# Side-chain swaps in a minibinder against an Agathobacter adenosylcobinamide kinase

The target is the bifunctional adenosylcobinamide kinase/adenosylcobinamide-phosphate guanylyltransferase from Agathobacter.

Target sequence: MELYIGGFAQGKLEYVTNKYNCAKVYDGKSYKNLIQNVENKMITEKIVILDHFNDIIRNLFESELENAVCNAERLTEWLICSEEKYKYKLVIISDEIGCGIVPMEKLERGYRECCGRMLIKLADRADIVERIVCGLPQKIK

Starting binder sequence: SRAEELLEEFKSEENAELYEKFVEIAKEAENTSEIERKLRELLRERGYSERDVEILVNHLFMMAMALRN

Here is the predicted structure of the unmutated complex.
Amino acid sequence: MELYIGGFAQGKLEYVTNKYNCAKVYDGKSYKNLIQNVENKMITEKIVILDHFNDIIRNLFESELENAVCNAERLTEWLICSEEKYKYKLVIISDEIGCGIVPMEKLERGYRECCGRMLIKLADRADIVERIVCGLPQKIK
Amino acid sequence: SRAEELLEEFKSEENAELYEKFVEIAKEAENTSEIERKLRELLRERGYSERDVEILVNHLFMMAMALRN
Repeated sequence: MELYIGGFAQGKLEYVTNKYNCAKVYDGKSYKNLIQNVENKMITEKIVILDHFNDIIRNLFESELENAVCNAERLTEWLICSEEKYKYKLVIISDEIGCGIVPMEKLERGYRECCGRMLIKLADRADIVERIVCGLPQKIK
Repeated sequence: SRAEELLEEFKSEENAELYEKFVEIAKEAENTSEIERKLRELLRERGYSERDVEILVNHLFMMAMALRN
């Protein structure tokens, strides 16, 4: 799998879609549709782009704070394993956490910590990790 | 793979009642910890081995998360 990270509005999706022009794109807010399509063997594309992975983690905290970390760990592991099991390439795009978010202190702190931990797990398992800064790639892995 | 065989069997017409109970668990459970517990209980009651329970629960939990709103 491949991981692309960077700050808000750094052109991450444009960079990745230019690299993989025939990919199916899912937004993180629609992750349940991705789960449904994968588990029902409805993925026909060779390459799937999951944009805004950080929004998935945020959704898990907003939906069920008490179990959010456990659910994030299960979802992240499921995503990583799904690529080989269902034989497609997974490309994950995420915002880097830690900038300019103000709302509920408890949810925000938990979200930031969890998102960071999930990105570390993704980076460890990825074949390629790049950081996009002002539309330009910086190879990390 | 064993997971594919189990999932196809679980979704089959012969298991329609089982699948309906799964959908009920997914939509009615108080939280995701309850989903896992009830799924394990359901599968054990139907005679699945502990190994097959572990394989199925991972997939069914994700499907249950996708059904909840």

All structures and binding outcomes here are computed predictions that reflect a model's assessment of the interface, and none is measured.

## Candidate 1

Swapping binder Asn31 to Asp, Met62 to Pro and Met65 to Leu is expected to give a much weaker binder than the starting design, which remains the baseline. The candidate cannot be placed reliably on the target. Met62 normally rests against target Ile35, Leu75 and Trp78, and proline would probably both shrink this hydrophobic contact and distort the binder's fourth helix. The other swaps may also contribute.

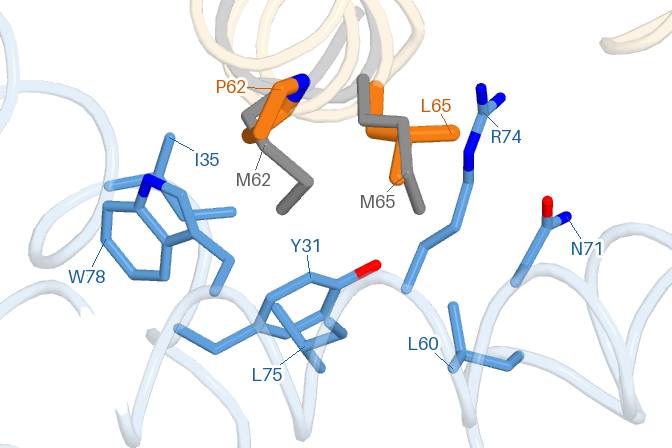
Met62 to Pro and Met65 to Leu are overlaid on the baseline pose, with old side chains gray, new ones orange and target residues, including Ile35, Leu75 and Trp78, blue. In every panel, a dashed line is a polar contact in that particular model; the text follows the consensus of the predictions, so the two can differ.

## Candidate 2

With Ser33 to Phe, His59 to Arg and Met62 to Trp, the design is expected to be a far weaker binder. Its pose is uncertain. In the baseline, binder Ser33 hydrogen bonds to target Asn67, and His59 to target Glu39 and Lys85. Phenylalanine cannot replace the serine's bond, arginine may repel Lys85, and tryptophan may crowd the patch that methionine occupies.

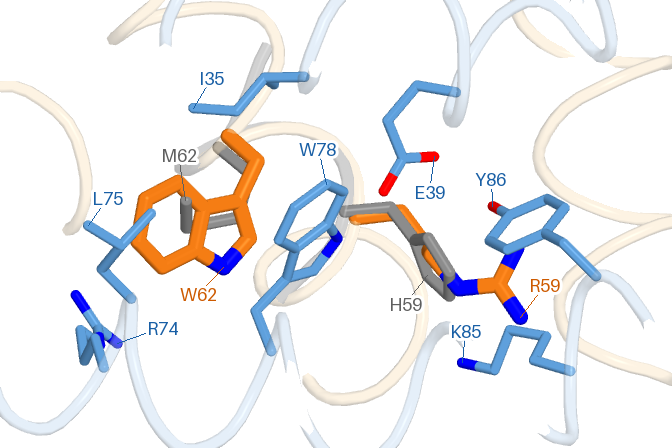
Met62 to Trp and His59 to Arg are overlaid on the baseline pose near target Glu39, Trp78 and Lys85.

## Candidate 3

Binder Glu4 to Asn and Glu36 to Tyr together are predicted to weaken binding greatly. No dependable pose emerges. Glu4, in the first helix, only grazes target Lys41 and Lys85, whereas Glu36, in the third, forms a salt bridge with target Arg74. Losing that charge pair is the likelier cause, although neither swap is tested alone.

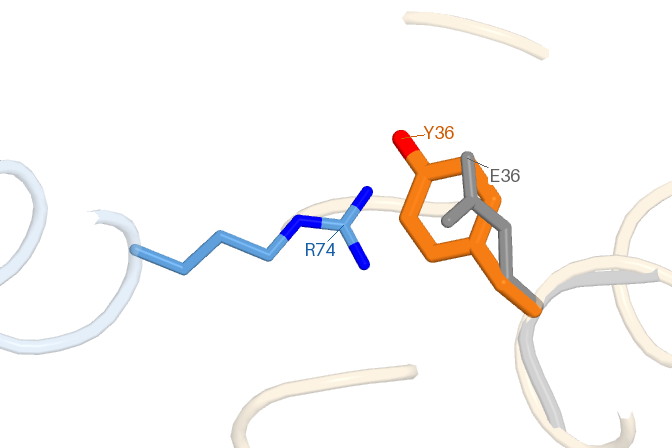
Glu36 to Tyr is overlaid on the baseline pose beside target Arg74.

## Candidate 4

Changing Ala66 to His and Arg68 to Gln is expected to produce a much weaker binder, with no settled position on the target. Binder Ala66 fits against target Lys32, Ile35 and Gln36, where a histidine ring may lack room. Binder Arg68 bonds to Lys32 through its backbone, which glutamine could in principle still do.

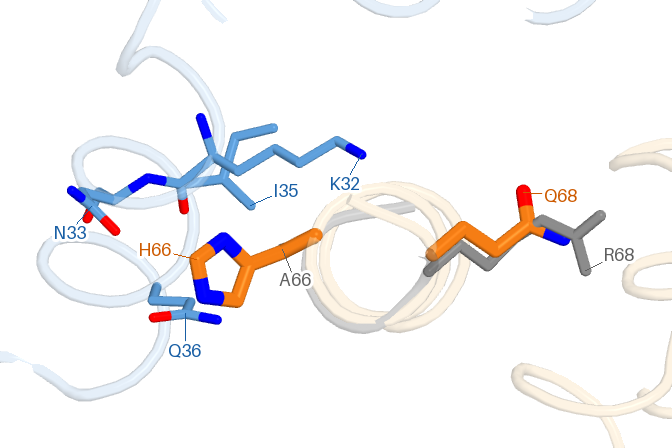
Ala66 to His and Arg68 to Gln are superimposed on the baseline pose near target Lys32, Ile35 and Gln36.

## Candidate 5

At the binder's tail, Arg68 to Phe and Asn69 to Tyr are expected to make a weaker binder. The backbone hydrogen bond to target Lys32 passes from position 68 to 69, and Phe68 finds no lasting partner. Binder Ala66 also loses its packing against target Gln36. The rings appear to shift the tail without adding useful hydrophobic contact.

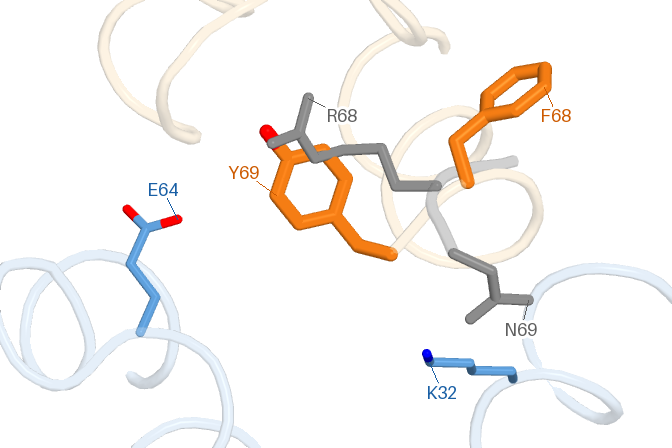
Arg68 to Phe and Asn69 to Tyr appear near target Lys32 and Glu64, with the old binder overlaid on the new pose.

## Candidate 6

The candidate carrying Leu7 to Gln and Glu36 to Gln is expected to be a weaker binder. Gln7 gains a hydrogen bond to target Lys85, but the salt bridge from position 36 to target Arg74 becomes a simple hydrogen bond. Binder Lys11 and His59 also lose bonds to target Asn40 and Glu39, respectively. As in candidate 3, the result suggests that Arg74 prefers an acidic partner at position 36.

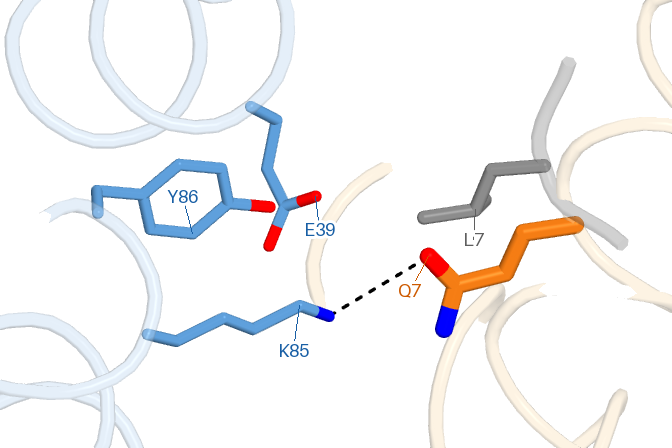
Leu7 to Gln is shown with target Glu39, Lys85 and Tyr86.

## Candidate 7

For Asn31 to Asp with Ser33 to Val, the prediction is a far weaker binder that lacks a trustworthy pose. Valine cannot keep the hydrogen bond from binder Ser33 to target Asn67. Asp31, in a binder loop, would bring negative charge close to target Glu64, so repulsion is another possible cause.

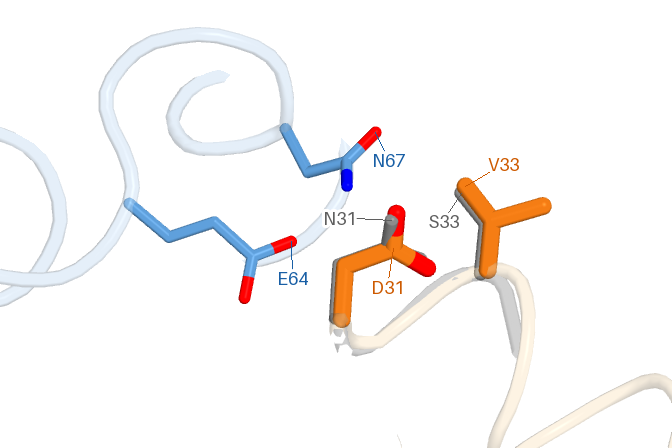
Ser33 to Val and Asn31 to Asp are overlaid on the baseline pose beside target Glu64 and Asn67.

## Candidate 8

With Glu8 to Asp and Asn58 to Leu, the design is expected to be a stronger binder, and both swaps enter the baseline. Binder Asp8 preserves the salt bridge with target Lys41. In the fourth helix, Asn58 only brushes target Arg74, whereas Leu58 lies against target Arg74, Glu77, Trp78 and Cys81. This broader packing plausibly helps, as may a new salt bridge from binder Glu4 to Lys41, but the swaps are not separated.

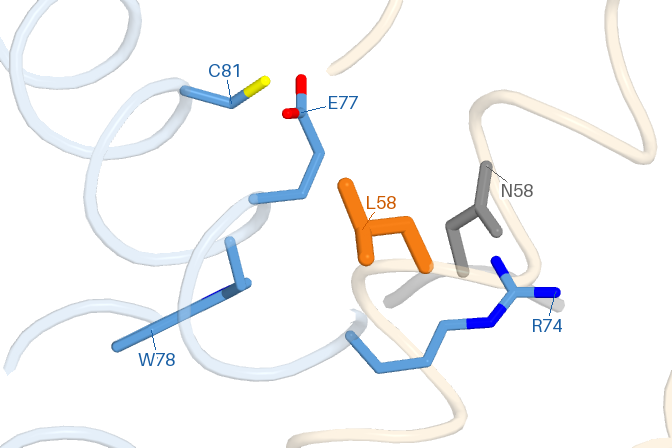
Asn58 to Leu is shown with target Arg74, Glu77, Trp78 and Cys81.

## Candidate 9

Swapping Leu58 to Ile, Phe61 to Gln and Met62 to Phe is expected to yield a much weaker binder. The model finds no reliable placement. All three baseline residues lean against target Arg74, and Leu58 and Met62 also meet target Trp78. Altered branching, a polar amide and a rigid ring may together spoil this hydrophobic face.

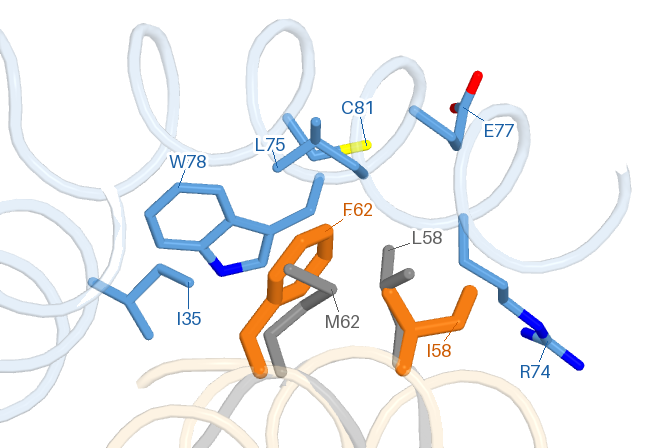
Met62 to Phe and Leu58 to Ile are superimposed on the baseline pose near target Arg74, Leu75 and Trp78.

## Candidate 10

Binder Glu4 to Asp, Phe61 to Lys and Met62 to Glu sharply reduce predicted binding and leave the pose unresolved. Lys61 would put a positive charge beside target Arg74, while Glu62 would press a carboxylate against target Ile35, Leu75 and Trp78, where shedding water is probably costly. The shorter Asp4 might also fail to reach target Lys41.

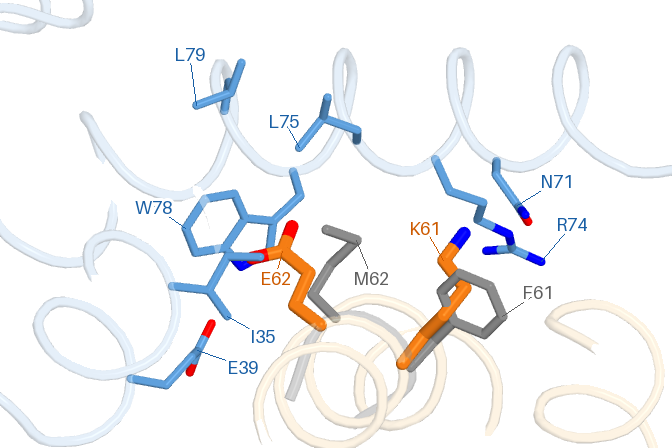
Met62 to Glu and Phe61 to Lys are overlaid on the baseline pose near target Ile35, Arg74, Leu75 and Trp78.

## Candidate 11

Combining His59 to Arg with Met63 to Asn is expected to give a far weaker binder. Binder His59 hydrogen bonds to target Glu39 and rests against target Lys85. Arg59 gives up those contacts and sets its positive charge near Lys85, a likely penalty. Asn63 still touches Glu39, but binder Lys11 loses its bond to that residue's backbone.

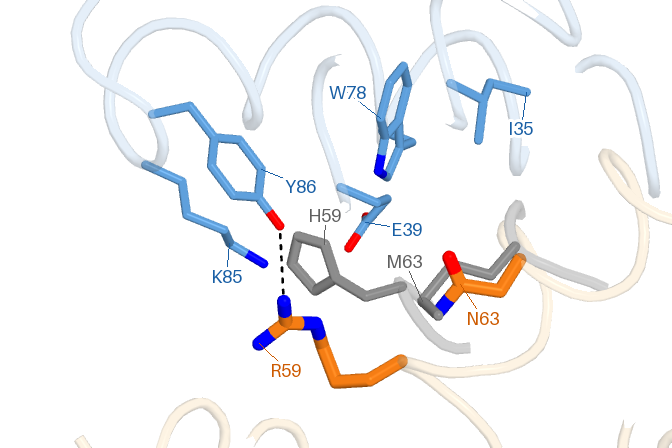
His59 to Arg and Met63 to Asn are shown with target Glu39, Trp78 and Lys85.

## Candidate 12

After Ala3 to Leu and Glu36 to Arg, the design is expected to be a much weaker binder, and its placement is uncertain. Reversing the charge at binder position 36 probably turns the salt bridge with target Arg74 into repulsion. Leucine may also be too bulky where binder Ala3 meets target Lys85.

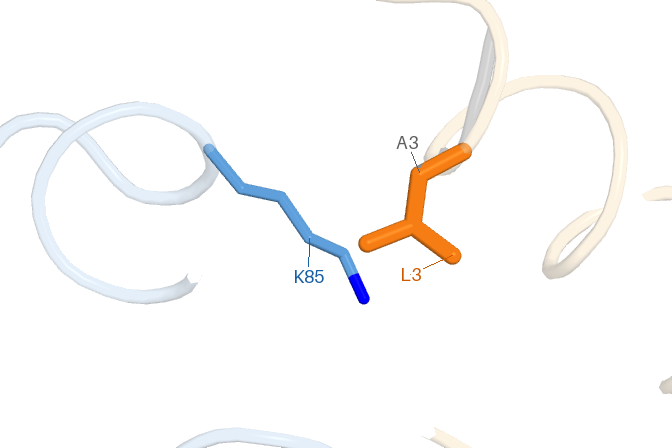
Ala3 to Leu is overlaid on the baseline pose beside target Lys85.

## Candidate 13

Thr32 to Ser and Met63 to Phe are expected to make a stronger binder, which becomes the baseline. In the binder's third helix, Ser32 gives up threonine's packing but keeps the hydrogen bonds to target Glu64 and Asn71 and adds one to target Asn67. Binder Phe63 covers target Gln36 as well as Glu39, and binder Lys11 gains a salt bridge with Glu39. Either swap could account for the gain, which comes despite binder Leu58 losing contact with target Trp78.

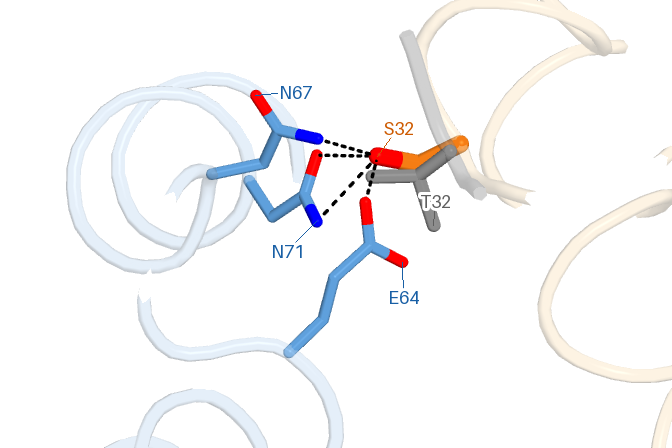
Thr32 to Ser is shown with target Glu64, Asn67 and Asn71.

## Candidate 14

The candidate with Ala3 to Val, Lys11 to Arg and Met62 to Phe is expected to be a far weaker binder. Binder Lys11 bonds to target Glu39 and Tyr86, whereas Arg11 scarcely reaches the target despite having the same charge. Phe62 picks up target Ile35 and Asn71 but leaves Trp78. These losses seem to outweigh the closer fit of Val3 against target Lys85.

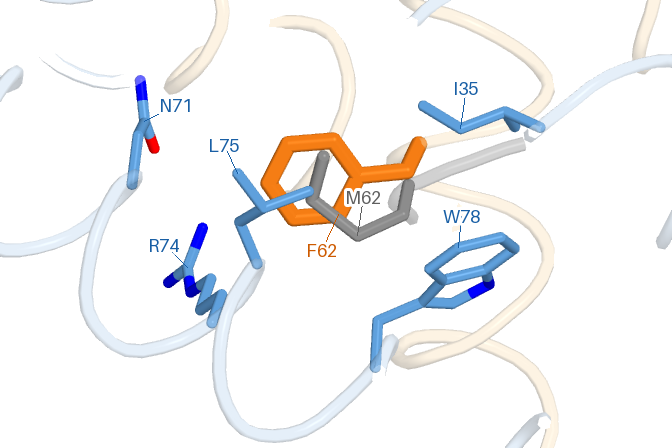
Met62 to Phe is shown with target Ile35, Asn71, Arg74, Leu75 and Trp78.

## Candidate 15

Changing Phe61 to Glu and Phe63 to Tyr is expected to produce a much weaker binder. The new contacts do not explain this, since Glu61 adds a salt bridge with target Arg74 and Tyr63 a hydrogen bond to target Asn40. The cost of partly burying polar groups may matter, as may the lost salt bridge between binder Lys11 and target Glu39.

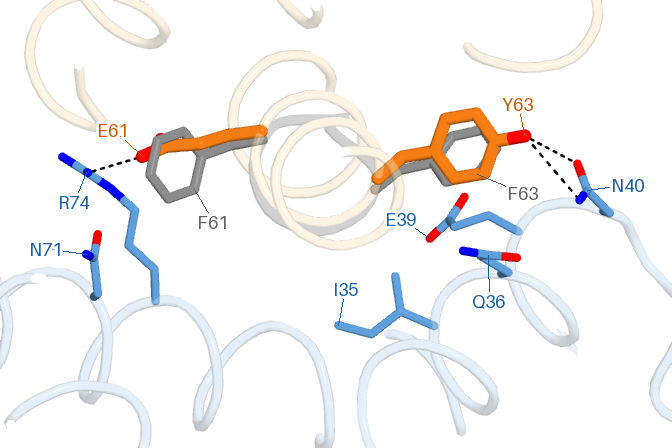
Phe63 to Tyr and Phe61 to Glu are shown with target Gln36, Glu39, Asn40 and Arg74.

## Candidate 16

His59 to Glu with Met62 to Val leaves predicted binding about the same, so the baseline stands. Binder His59 rests against target Cys81 and Lys85, whereas Glu59 forms a salt bridge with Lys85 and hydrogen bonds to target Trp78 and Tyr86. Binder Val62 touches target Ile35 and Trp78 but no longer reaches Arg74 or Leu75. A polar gain may be offsetting a packing loss.

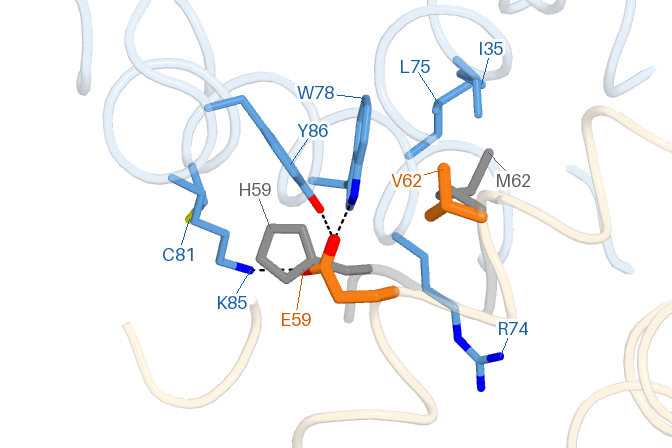
His59 to Glu and Met62 to Val are shown with target Ile35, Trp78, Lys85 and Tyr86.

## Candidate 17

With Ser33 to Val, Glu36 to Asp and His59 to Glu, the design is expected to be a stronger binder, and all three swaps are kept. Glu59 again bonds to target Trp78, Lys85 and Tyr86, now with binder Met62 intact. Asp36 retains the salt bridge with target Arg74, and binder Tyr19 gains a hydrogen bond to target Glu39. Glu59 is a plausible contributor, though it is not isolated. Val33 loses the bond to target Asn67, and its acceptance here hints that Asp31 is the greater problem in candidate 7.

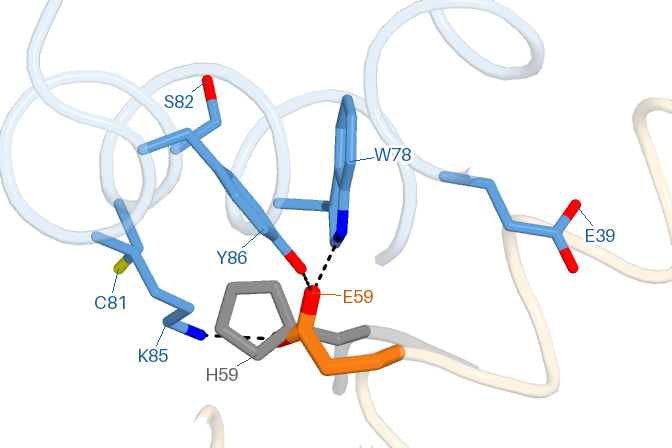
His59 to Glu is shown with target Glu39, Trp78, Lys85 and Tyr86.

## What the predictions favor

Candidate 17 is the best design overall. It has a confidently modelled interface and is expected to be a far stronger binder than the start. It carries Glu8 to Asp, Thr32 to Ser, Ser33 to Val, Glu36 to Asp, Asn58 to Leu, His59 to Glu and Met63 to Phe.

Final binder sequence: SRAEELLDEFKSEENAELYEKFVEIAKEAENSVEIDRKLRELLRERGYSERDVEILVLELFMFAMALRN

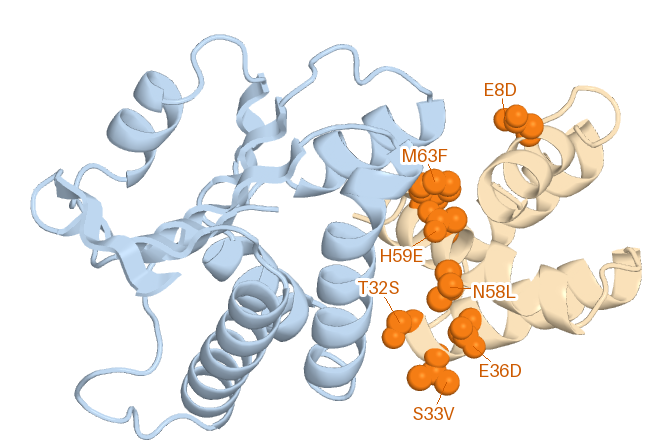
The final complex has the target in pale blue and the binder in pale orange, with side chains that differ from the start as orange spheres.

Because every candidate combines swaps, preferences at single positions are inferences. The predictions favor a hydrophobic face on the binder's fourth helix, with Phe61 against target Arg74, flexible Met62 against target Leu75 and Trp78, Phe63 against target Ile35 and Glu39, and small Ala66 against target Lys32 and Ile35. Leucine at position 58 accompanies a gain, although its initial packing does not persist.

Around this face, they favor acidic binder residues at positions 8, 36 and 59, opposite target Lys41, Arg74 and Lys85, respectively. Lysine at binder position 11 suits target Glu39 and Asn40, and a small hydroxyl side chain at 32 suits target Glu64 and Asn71.

On the binder, the predictions argue against removing the negative charge at 36 and against aspartate at 31, arginine at 11 or 59, polar residues at 61, bulk at 66 and an aromatic tail. At position 62, proline, glutamate and aromatic rings appear only in candidates expected to bind much more weakly, while valine is tolerated alongside Glu59.